Q: How does an antibody grip a largely helical surface where acidic, basic and greasy side chains sit side by side, given that burying a charge costs it its water? The target is a pyocin activator PrtN family protein from Gammaproteobacteria. The binder is an Fv with heavy (HC) and light (LC) chains, each numbered sequentially.

Target: MTSLLGSPSTKSLLAAKYNYQPLIPLSEVAEEYLGLTPNTAKRKARNSELPFPVVRLGESQKLPWYVSFDHLASFIERQLCESHQDWCRMQP

Starting design: VH: QVQLQESGPGLVKPSETLSLTCTVSGGSISSGSWSWIRQPPGKGLEWIGYIFSSGRTRYNPSLKSRVTISVDTAKNQFSLNLNSVTAADTAVYYCAREGPRSLLGRSIFAGMDVWGQGTPVTVSS VL: DIVMTQSPLSLPVTPGEPASMSCRSSQSLLAGKGITFLDWYLQKPGQSPQLLIYLASKRASGVSDRFSGSGSGTNFTLKISRVEAEDVGVYYCMQSLKGPLTFGPGTKVDIK

Computed backbone of the complex, before any changes:
């Protein structure tokens, strides 16, 4: 019981991975979580085709795209829930 | 309040493809399990398949070779294609959402808590 | 495939009296953490199905407390404490533990 209460959550592990930053550069997540090249990720960001909202913090097209930590964590938790239930339903 | 509405042709010729769309309003399709279910006249309910917003699909093995379910998140819609239809495919077709639940600190899907009104489809020459 | 059966297939009822119906599954619907993947639906004449009970015993939003579900494993019961005229229709159980998702054949409830 006590050891389970001390176990890190998925959200807390993700926060530690990104040094507790509220905004994560899209370049840091695109390949790892989405399997996208940087150019494809930028195109999808511009066209609102990514599975989470992204933002530039200014008007320049040279500025990087970011995803908020909350949106990234929500996306990952949603994928885990869907994958887990699908996996359970496929077990003999 | 999430609402679902089926649309598509009510009459399909044998051997052709049945195509239906379900429009989601009052909520986002970006999370959830989205099902198609059918009911032949005077008979019970048969689950056709579902799609998650991620694009992951599962189909009833009895239909798997003929069925495709897809999602369009930009339009907040999911769709059913059933190829090579016969008279046996005549039914009312429903779309439904399997409700997200939080239970014991976990997220699961349980209970189809939103249904469309159903759209009758007849397969006839 | 998990086969769902229901009894009785036809259930004549009298308004004001209790009613009860059963659902059986060919395999246990109990998953980890004590979660049981069994739902009940009512399809009133000419309408879409509506959810009554999910996870064997949880009442869906807006559903009268006259409806209660119970059971675990392979045997499940839906009870109506006091039947009303609007309760007429076909009651389906459904399992969502394993794909393909499967419905029972239904219990048709009619006023005597």
């Amino acid at each position: 019981m006590t050891s389970l209460l001390g176990s890190p959550s998925t959200k807390s592990l993700l926060a530690a991975k990104y040094n507790y930053q509220p905004l994560i550069p899209l370049s840091e997540v695109a390949e790892e979580y989405l399997g996208l090249t940087p150019n494809t990720a930028k195109r999808k960001a511009r066209n609102s085709e990514l599975p989470f909202p992204v933002v530039r913090l200014g008007e320049s097209q040279k500025l990087p795209w970011y995803v908020s930590f909350d949106h990234l964590a929500s996306f990952i938790e949603r994928q885990l829930c869907e994958s887990h239930q699908d996996w359970c339903r496929m077990q003999p | 309040q999430v609402q679902l509405q089926e649309s598509g042709p009510g009459l399909v010729k044998p051997s052709e493809t049945l195509s239906l769309t379900c429009t989601v309003s009052g909520g986002s399709i970006s999370s959830g399990s989205w099902s198609w279910i059918r009911q032949p006249p005077g008979k019970g309910l048969e689950w056709i398949g579902y799609i998650f917003s991620s694009g992951r699909t599962r189909y009833n093995p009895s239909l798997k070779s003929r069925v495709t379910i897809s999602v369009d998140t930009a339009k907040n819609q999911f769709s059913l294609n059933l190829n090579s239809v016969t008279a046996a495919d005549t039914a009312v077709y429903y779309c439904a959402r399997e409700g997200p639940r939080s239970l014991l600190g976990r997220s699961i899907f349980a209970g189809m808590d939103v249904w469309g009104q159903g759209t009758p489809v007849t397969v006839s020459s | 495939d998990i086969v769902m059966t229901q009894s009785p297939l036809s259930l004549p009822v009298t308004p004001g009296e209790p009613a009860s119906m059963s659902c059986r599954s060919s395999q246990s619907l109990l998953a980890g953490k004590g979660i049981t993947f069994l739902d009940w639906y009512l399809q009133k004449p000419g309408q879409s199905p509506q959810l009554l009970i999910y996870l064997a015993s949880k009442r869906a939003s807006g559903v009268s407390d006259r409806f209660s579900g119970s059971g675990s494993g392979t045997n499940f019961t839906l009870k109506i404490s006091r039947v009303e005229a609007e309760d007429v229709g076909v009651y389906y159980c459904m399992q969502s533990l394993k794909g393909p998702l499967t419905f029972g054949p239904g219990t048709k409830v009619d006023i005597k």

A: Each step tests substitutions on the incumbent, the best design so far. Every structure and binding effect here is computed, not measured.

Q: Is HC S107N with LC S96I good or bad news for binding?

A: Bad news: predicted binding suffers. HC Ser107 grazes target Cys81, and LC Ser96 makes a backbone hydrogen bond to target Arg89. The variant cannot be placed reliably, so its contacts are unknown and neither substitution can be singled out. The starting design stays.

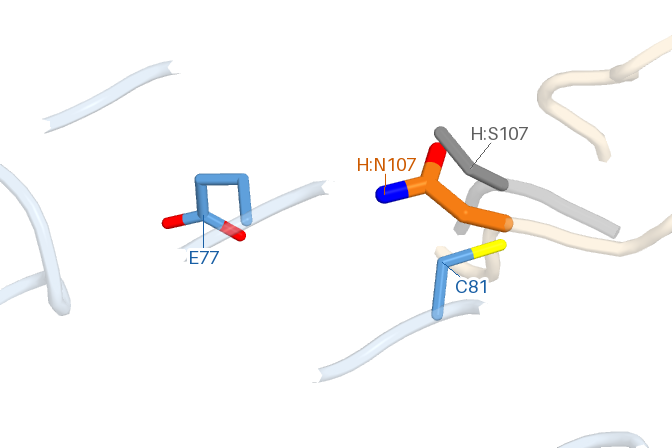
HC S107N near target Glu77 and Cys81, with the old side chain gray, the new one orange and target residues blue. Only one of the repeated predictions is pictured each time, with dashes for its possible hydrogen bonds; the discussion ignores those that don't recur across predictions.

Q: Does HC G32D and I108T with LC G99E give a tighter or looser binder?

A: Far looser, by prediction. HC Gly32 has no steady contact, HC Ile108 rests against target Gln85, and LC Gly99 bonds backbone to backbone with target Arg89. No dependable pose emerges afterward. The added acids or the reduced hydrophobic surface could be responsible.

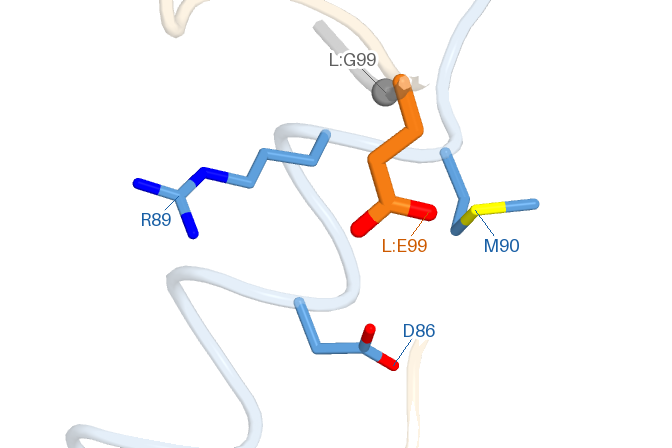
LC G99E laid onto the earlier pose, with target Asp86, Arg89 and Met90.

Q: Should I welcome or worry about LC L97W with K98L?

A: Worry: binding is predicted to worsen. LC Leu97 skims target Cys88 and Arg89, while LC Lys98 hydrogen-bonds to the backbone of target Gln91. The new arrangement is uncertain, so crowding by tryptophan and loss of that bond are only possibilities.

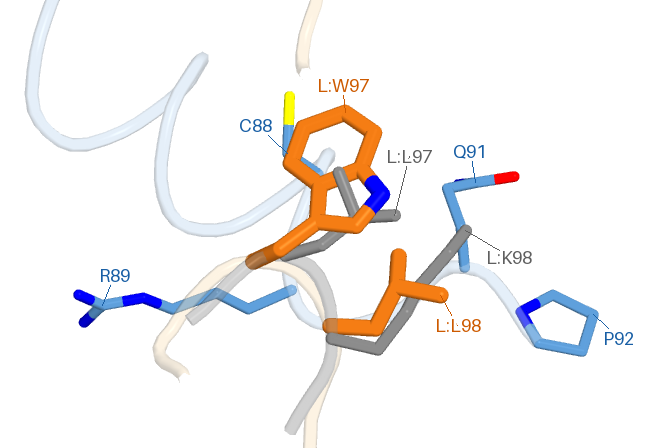
LC L97W and K98L with target Cys88, Arg89, Gln91 and Pro92.

Q: Quick check on HC S53G: gain, loss or wash?

A: A predicted wash. The serine only brushes target Glu82, and glycine makes no steady contact, so the hydroxyl seems to contribute little. The incumbent keeps serine.

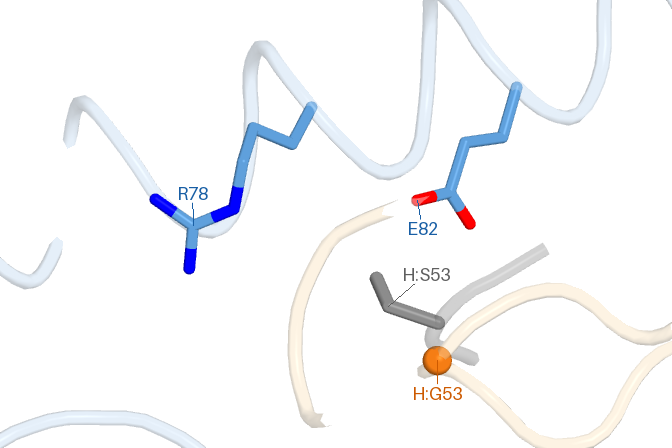
HC S53G with target Arg78 and Glu82.

Q: What happens with HC S31W and F52I plus LC K98E?

A: Predicted binding weakens. HC Ser31 grazes target Arg78, HC Phe52 lies against target Glu82 and Asp86, and LC Lys98 bonds to target Gln91. The variant has no trustworthy pose. It adds bulk, removes a contacting ring and reverses a charge at once, leaving the cause open.

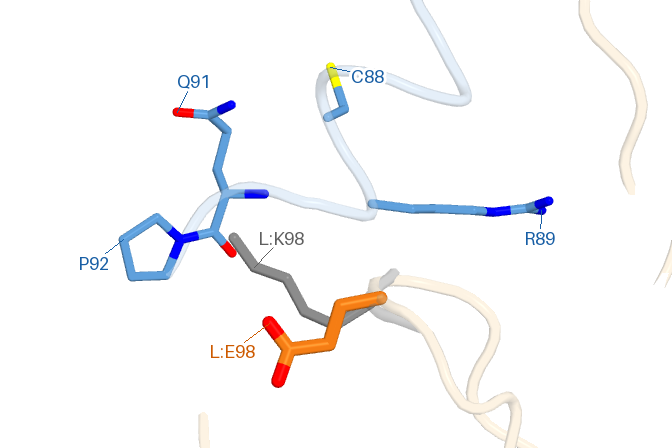
LC K98E laid onto the earlier pose, with target Cys88, Arg89, Gln91 and Pro92.

Q: True or false: LC L101Q changes binding very little.

A: False; modelled binding deteriorates. LC Leu101 sits against target Arg89, and with glutamine the complex is no longer well defined. Arginine has a hydrocarbon stem as well as a charged tip, so it may prefer a nonpolar neighbour here, especially as HC Glu98 already pairs with its charge.

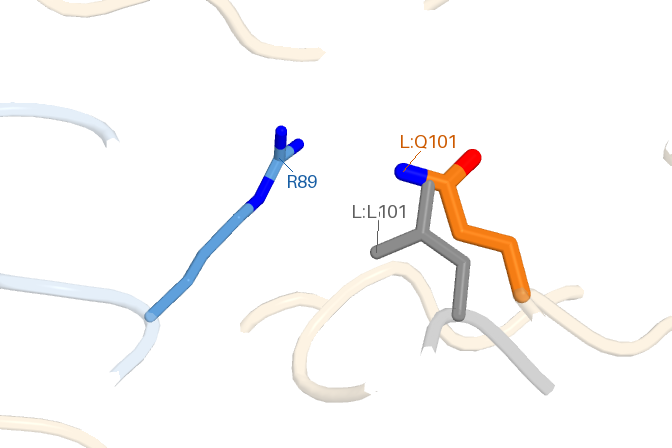
LC L101Q with target Arg89.

Q: Is HC F109H good or bad news?

A: Neutral news, by prediction. Both rings lie against target Glu82, and both residues make a backbone hydrogen bond to target Gln85. Histidine appears to do the same job, and the starting design remains the incumbent.

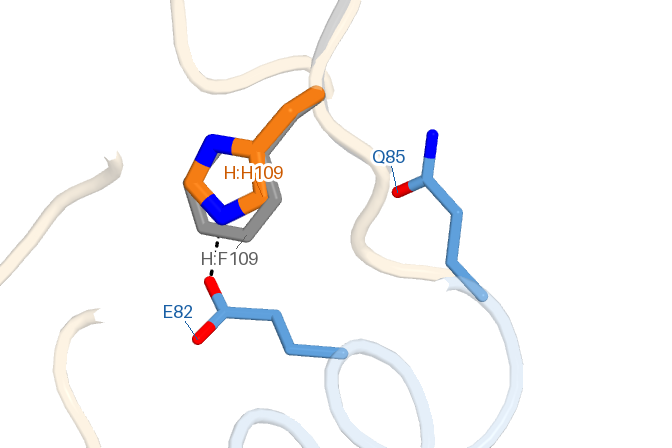
HC F109H with target Glu82 and Gln85, the old binder laid onto the new pose.

Q: Is LC G99E alone tighter or looser than the incumbent?

A: Looser, as computed. Glycine's backbone bond with target Arg89 gives way to an unsettled pose. An acid beside an arginine sounds attractive, but proximity does not guarantee a salt bridge. The carboxylate may lose water without finding a partner.

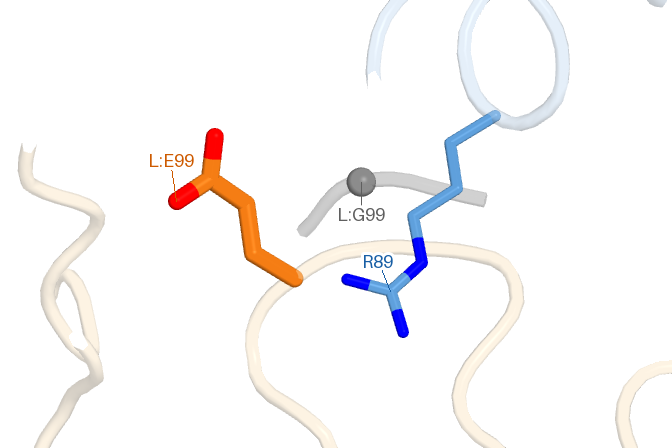
LC G99E with target Arg89.

Q: Should I welcome or worry about HC S54R with LC K98T and G99Y?

A: Worry: binding is expected to fall. HC Ser54 has no steady partner, whereas LC Lys98 and Gly99 hold the target backbone at Gln91 and Arg89. Disturbing that loop is a plausible cause, but without a reliable new pose the contacts cannot settle it.

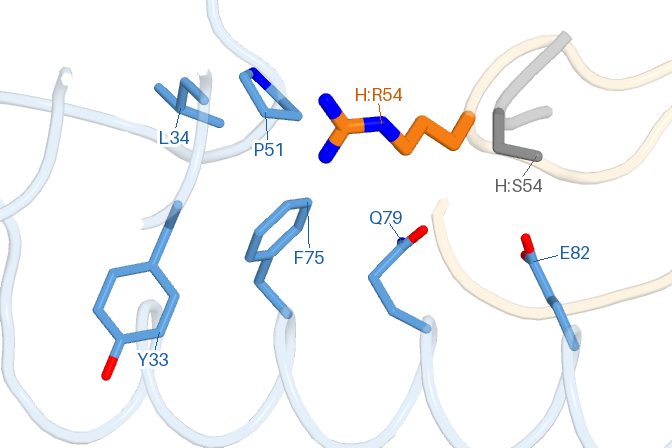
HC S54R with target Tyr33, Leu34, Pro51, Phe75, Gln79 and Glu82.

Q: LC G99I: gain, loss or wash?

A: A predicted gain. Isoleucine keeps the backbone bond with target Arg89 and adds packing against Arg89 and Met90, which glycine has no side chain to offer. LC Lys98 now also leans on that arginine, while LC Leu101 eases away. Nonpolar cover probably suits this spot better than glutamate's charge. LC G99I is carried forward.

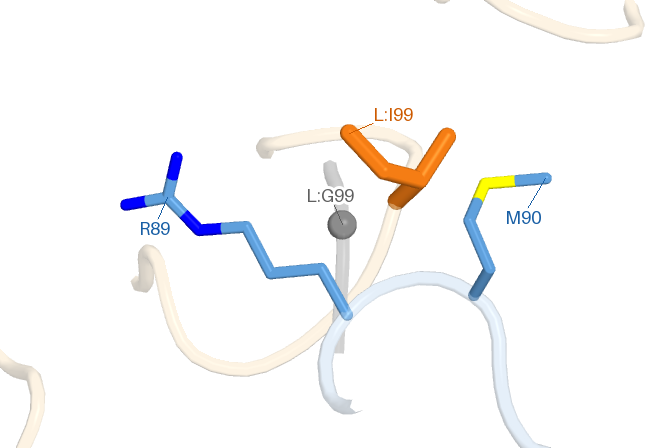
LC G99I with target Arg89 and Met90.

Q: What happens with HC S30L, S53F and P100S?

A: Predicted binding improves. None of the old residues has a steady contact in the incumbent. Now the pose shifts, and HC Leu30 nestles against target Leu36, Lys44, Leu50 and Pro51. HC Phe53 lightly meets target Tyr33, Leu34, Phe75 and Gln79, and HC Ser100 hydrogen-bonds to target Glu82. The unchanged HC Ser28 also bonds to the backbone of target Glu49 and packs against Glu49 and Leu50.

Covering a greasy patch and giving an acid a polar partner could both help, though the credit cannot be divided. All three substitutions join the incumbent.

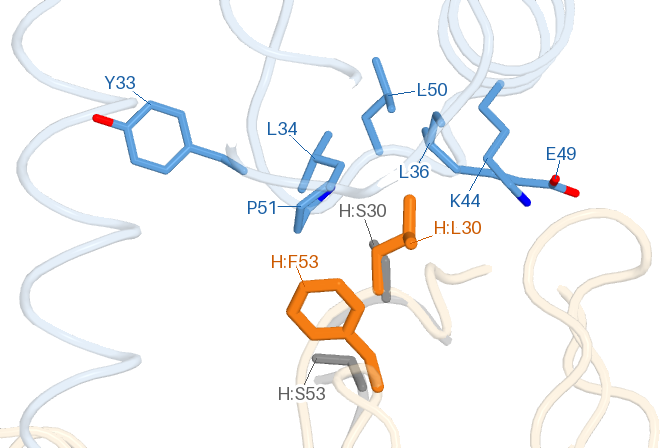
HC S30L and S53F with target Tyr33, Leu34, Leu36, Lys44, Leu50 and Pro51, the old binder laid onto the new pose.

Q: True or false: LC I99D changes binding very little.

A: False; predicted binding deteriorates sharply. Isoleucine covers target Arg89 and Met90, whereas aspartate yields no credible pose. Like the glutamate result, this suggests the position tolerates negative charge poorly, and here the packing is probably forfeited too. Isoleucine stays.

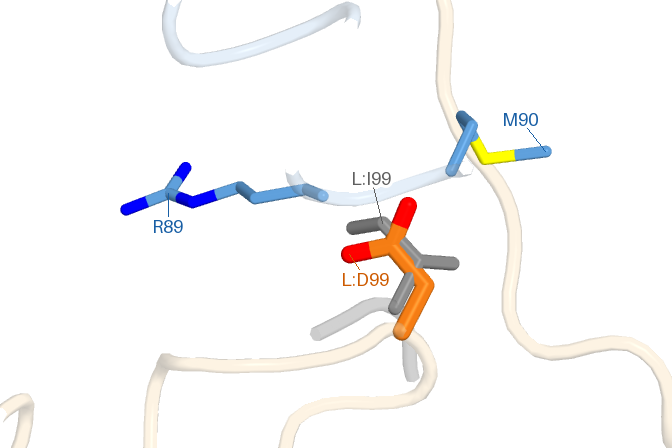
LC I99D laid onto the earlier pose, with target Arg89 and Met90.

Q: Are HC Y50W, F53M and S100I good or bad news?

A: Very bad news for predicted binding. HC Tyr50 hydrogen-bonds to target Asp86 and Arg89, HC Ser100 bonds to target Glu82, and HC Phe53 skims the patch around target Phe75. The new contacts are unresolved. Removing hydroxyls that serve charged residues may be the cost, but no substitution is isolated.

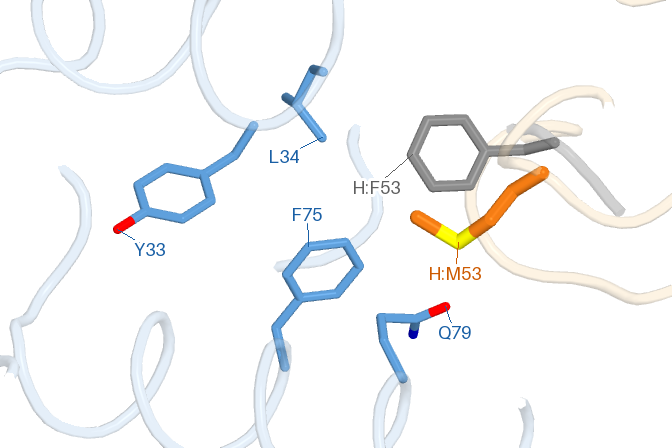
HC F53M laid onto the earlier pose, with target Tyr33, Leu34, Phe75 and Gln79.

Q: Is HC F109H with LC L101F tighter or looser?

A: Tighter, by prediction. HC His109 retains the packing against target Glu82 and the backbone bond to Gln85. It gives up packing against that glutamine but adds a hydrogen bond to the glutamate. LC Phe101 presses on target Arg89, which leucine by now scarcely reaches, and aromatic rings generally make good partners for arginine.

The earlier neutral result for HC F109H points toward the phenylalanine, but that histidine sits in a different background and lacks the new bond, so either may contribute. Both are kept.

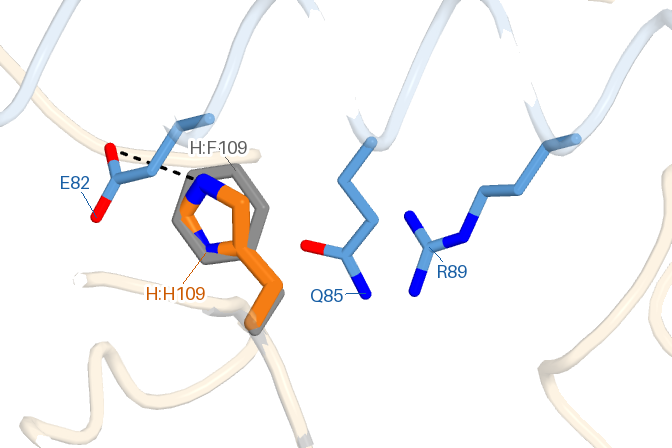
HC F109H with target Glu82, Gln85 and Arg89.

Q: Should I welcome or worry about HC S31L with LC S96N?

A: Worry: binding is predicted to worsen greatly. HC Ser31 rests on target Pro51, while leucine meets target Arg78 instead. LC Asn96 preserves serine's backbone bond to target Arg89. Elsewhere, packing is lost between HC Leu30 and target Lys44, and between HC Ser107 and target Glu82. The larger leucine may unsettle the HC loops, though these modest changes hardly explain so large a drop or clear the asparagine. The incumbent stands.

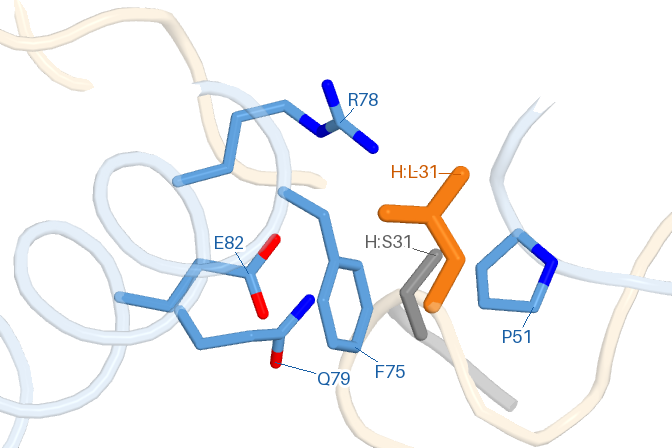
HC S31L with target Pro51, Phe75, Arg78, Gln79 and Glu82.

Q: HC S28M and Y50R with LC I99D: gain, loss or wash?

A: A large predicted loss. HC Ser28 holds target Glu49 and Leu50, HC Tyr50 bridges target Asp86 and Arg89, and LC Ile99 covers target Arg89 and Met90. No convincing pose replaces this. LC I99D is already very damaging alone, so the result says little about the other two.

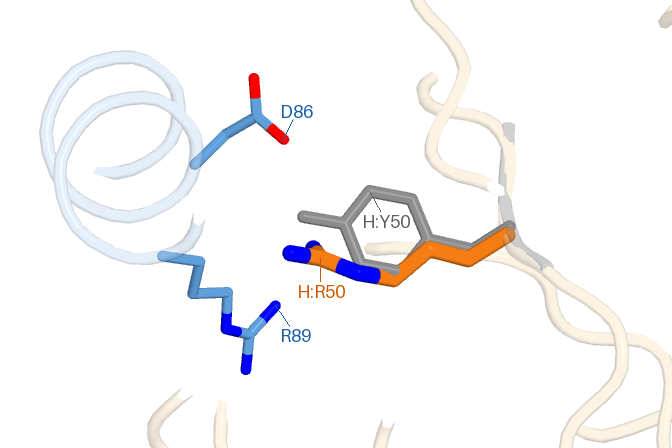
HC Y50R laid onto the earlier pose, with target Asp86 and Arg89.

Q: What happens with HC F53A, R56Y and I108T?

A: Modelled binding gets much weaker. In the incumbent, HC Phe53 lies against target Phe75, HC Arg56 forms a salt bridge with target Asp86, and HC Ile108 rests on target Gln85. The variant's placement is uncertain, but trimming hydrophobic side chains and removing a paired charge could each hurt. None is kept.

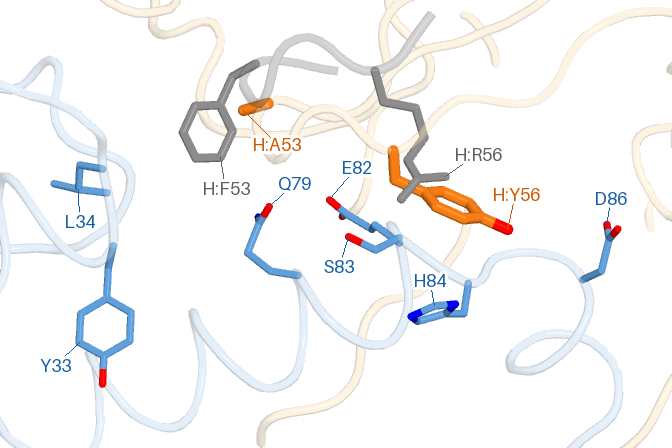
HC F53A and R56Y with target Tyr33, Leu34, Gln79, Glu82 and Asp86.

Q: Which design comes out best?

A: The one carrying HC S30L, S53F, P100S and F109H with LC G99I and L101F. It is predicted to bind far better than the start, with a confidently modelled interface.

Final design: VH: QVQLQESGPGLVKPSETLSLTCTVSGGSILSGSWSWIRQPPGKGLEWIGYIFFSGRTRYNPSLKSRVTISVDTAKNQFSLNLNSVTAADTAVYYCAREGSRSLLGRSIHAGMDVWGQGTPVTVSS VL: DIVMTQSPLSLPVTPGEPASMSCRSSQSLLAGKGITFLDWYLQKPGQSPQLLIYLASKRASGVSDRFSGSGSGTNFTLKISRVEAEDVGVYYCMQSLKIPFTFGPGTKVDIK

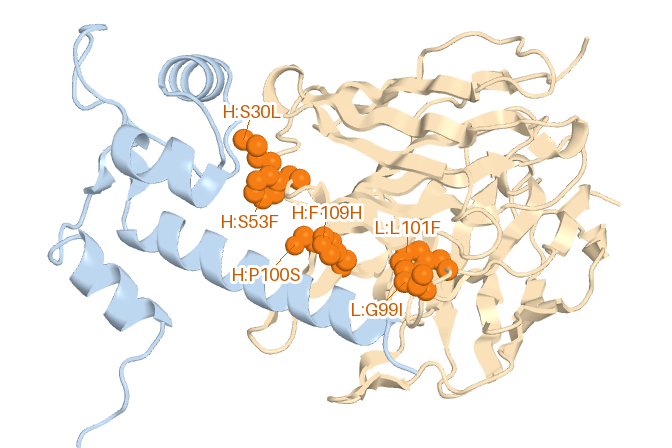
The whole final complex, with the target pale blue, the binder pale orange and side chains that differ from the start as orange spheres.

Q: So what does this target want from a binder?

A: The predictions favor surrounding target Arg89 with an acid at HC Glu98, a hydroxyl-bearing ring at HC Tyr50, backbone bonds from LC Ser96 and Ile99, and nonpolar packing from LC Ile99 and Phe101.

For the target's acids, they favor positive charges and hydrogen-bond donors: HC Arg56 and Arg58 for Asp86, and HC Ser100, Ser107 and His109 for Glu82. Hydrophobic HC Leu30, Phe53 and Ile108 cover target Pro51, Phe75 and Gln85 respectively.

They argue most clearly against an acid at LC position 99 or glutamine at LC position 101. Enlarging HC Ser31 or replacing HC Tyr50, HC Ile108 or LC Lys98 also looks risky, though that evidence comes only from combined substitutions.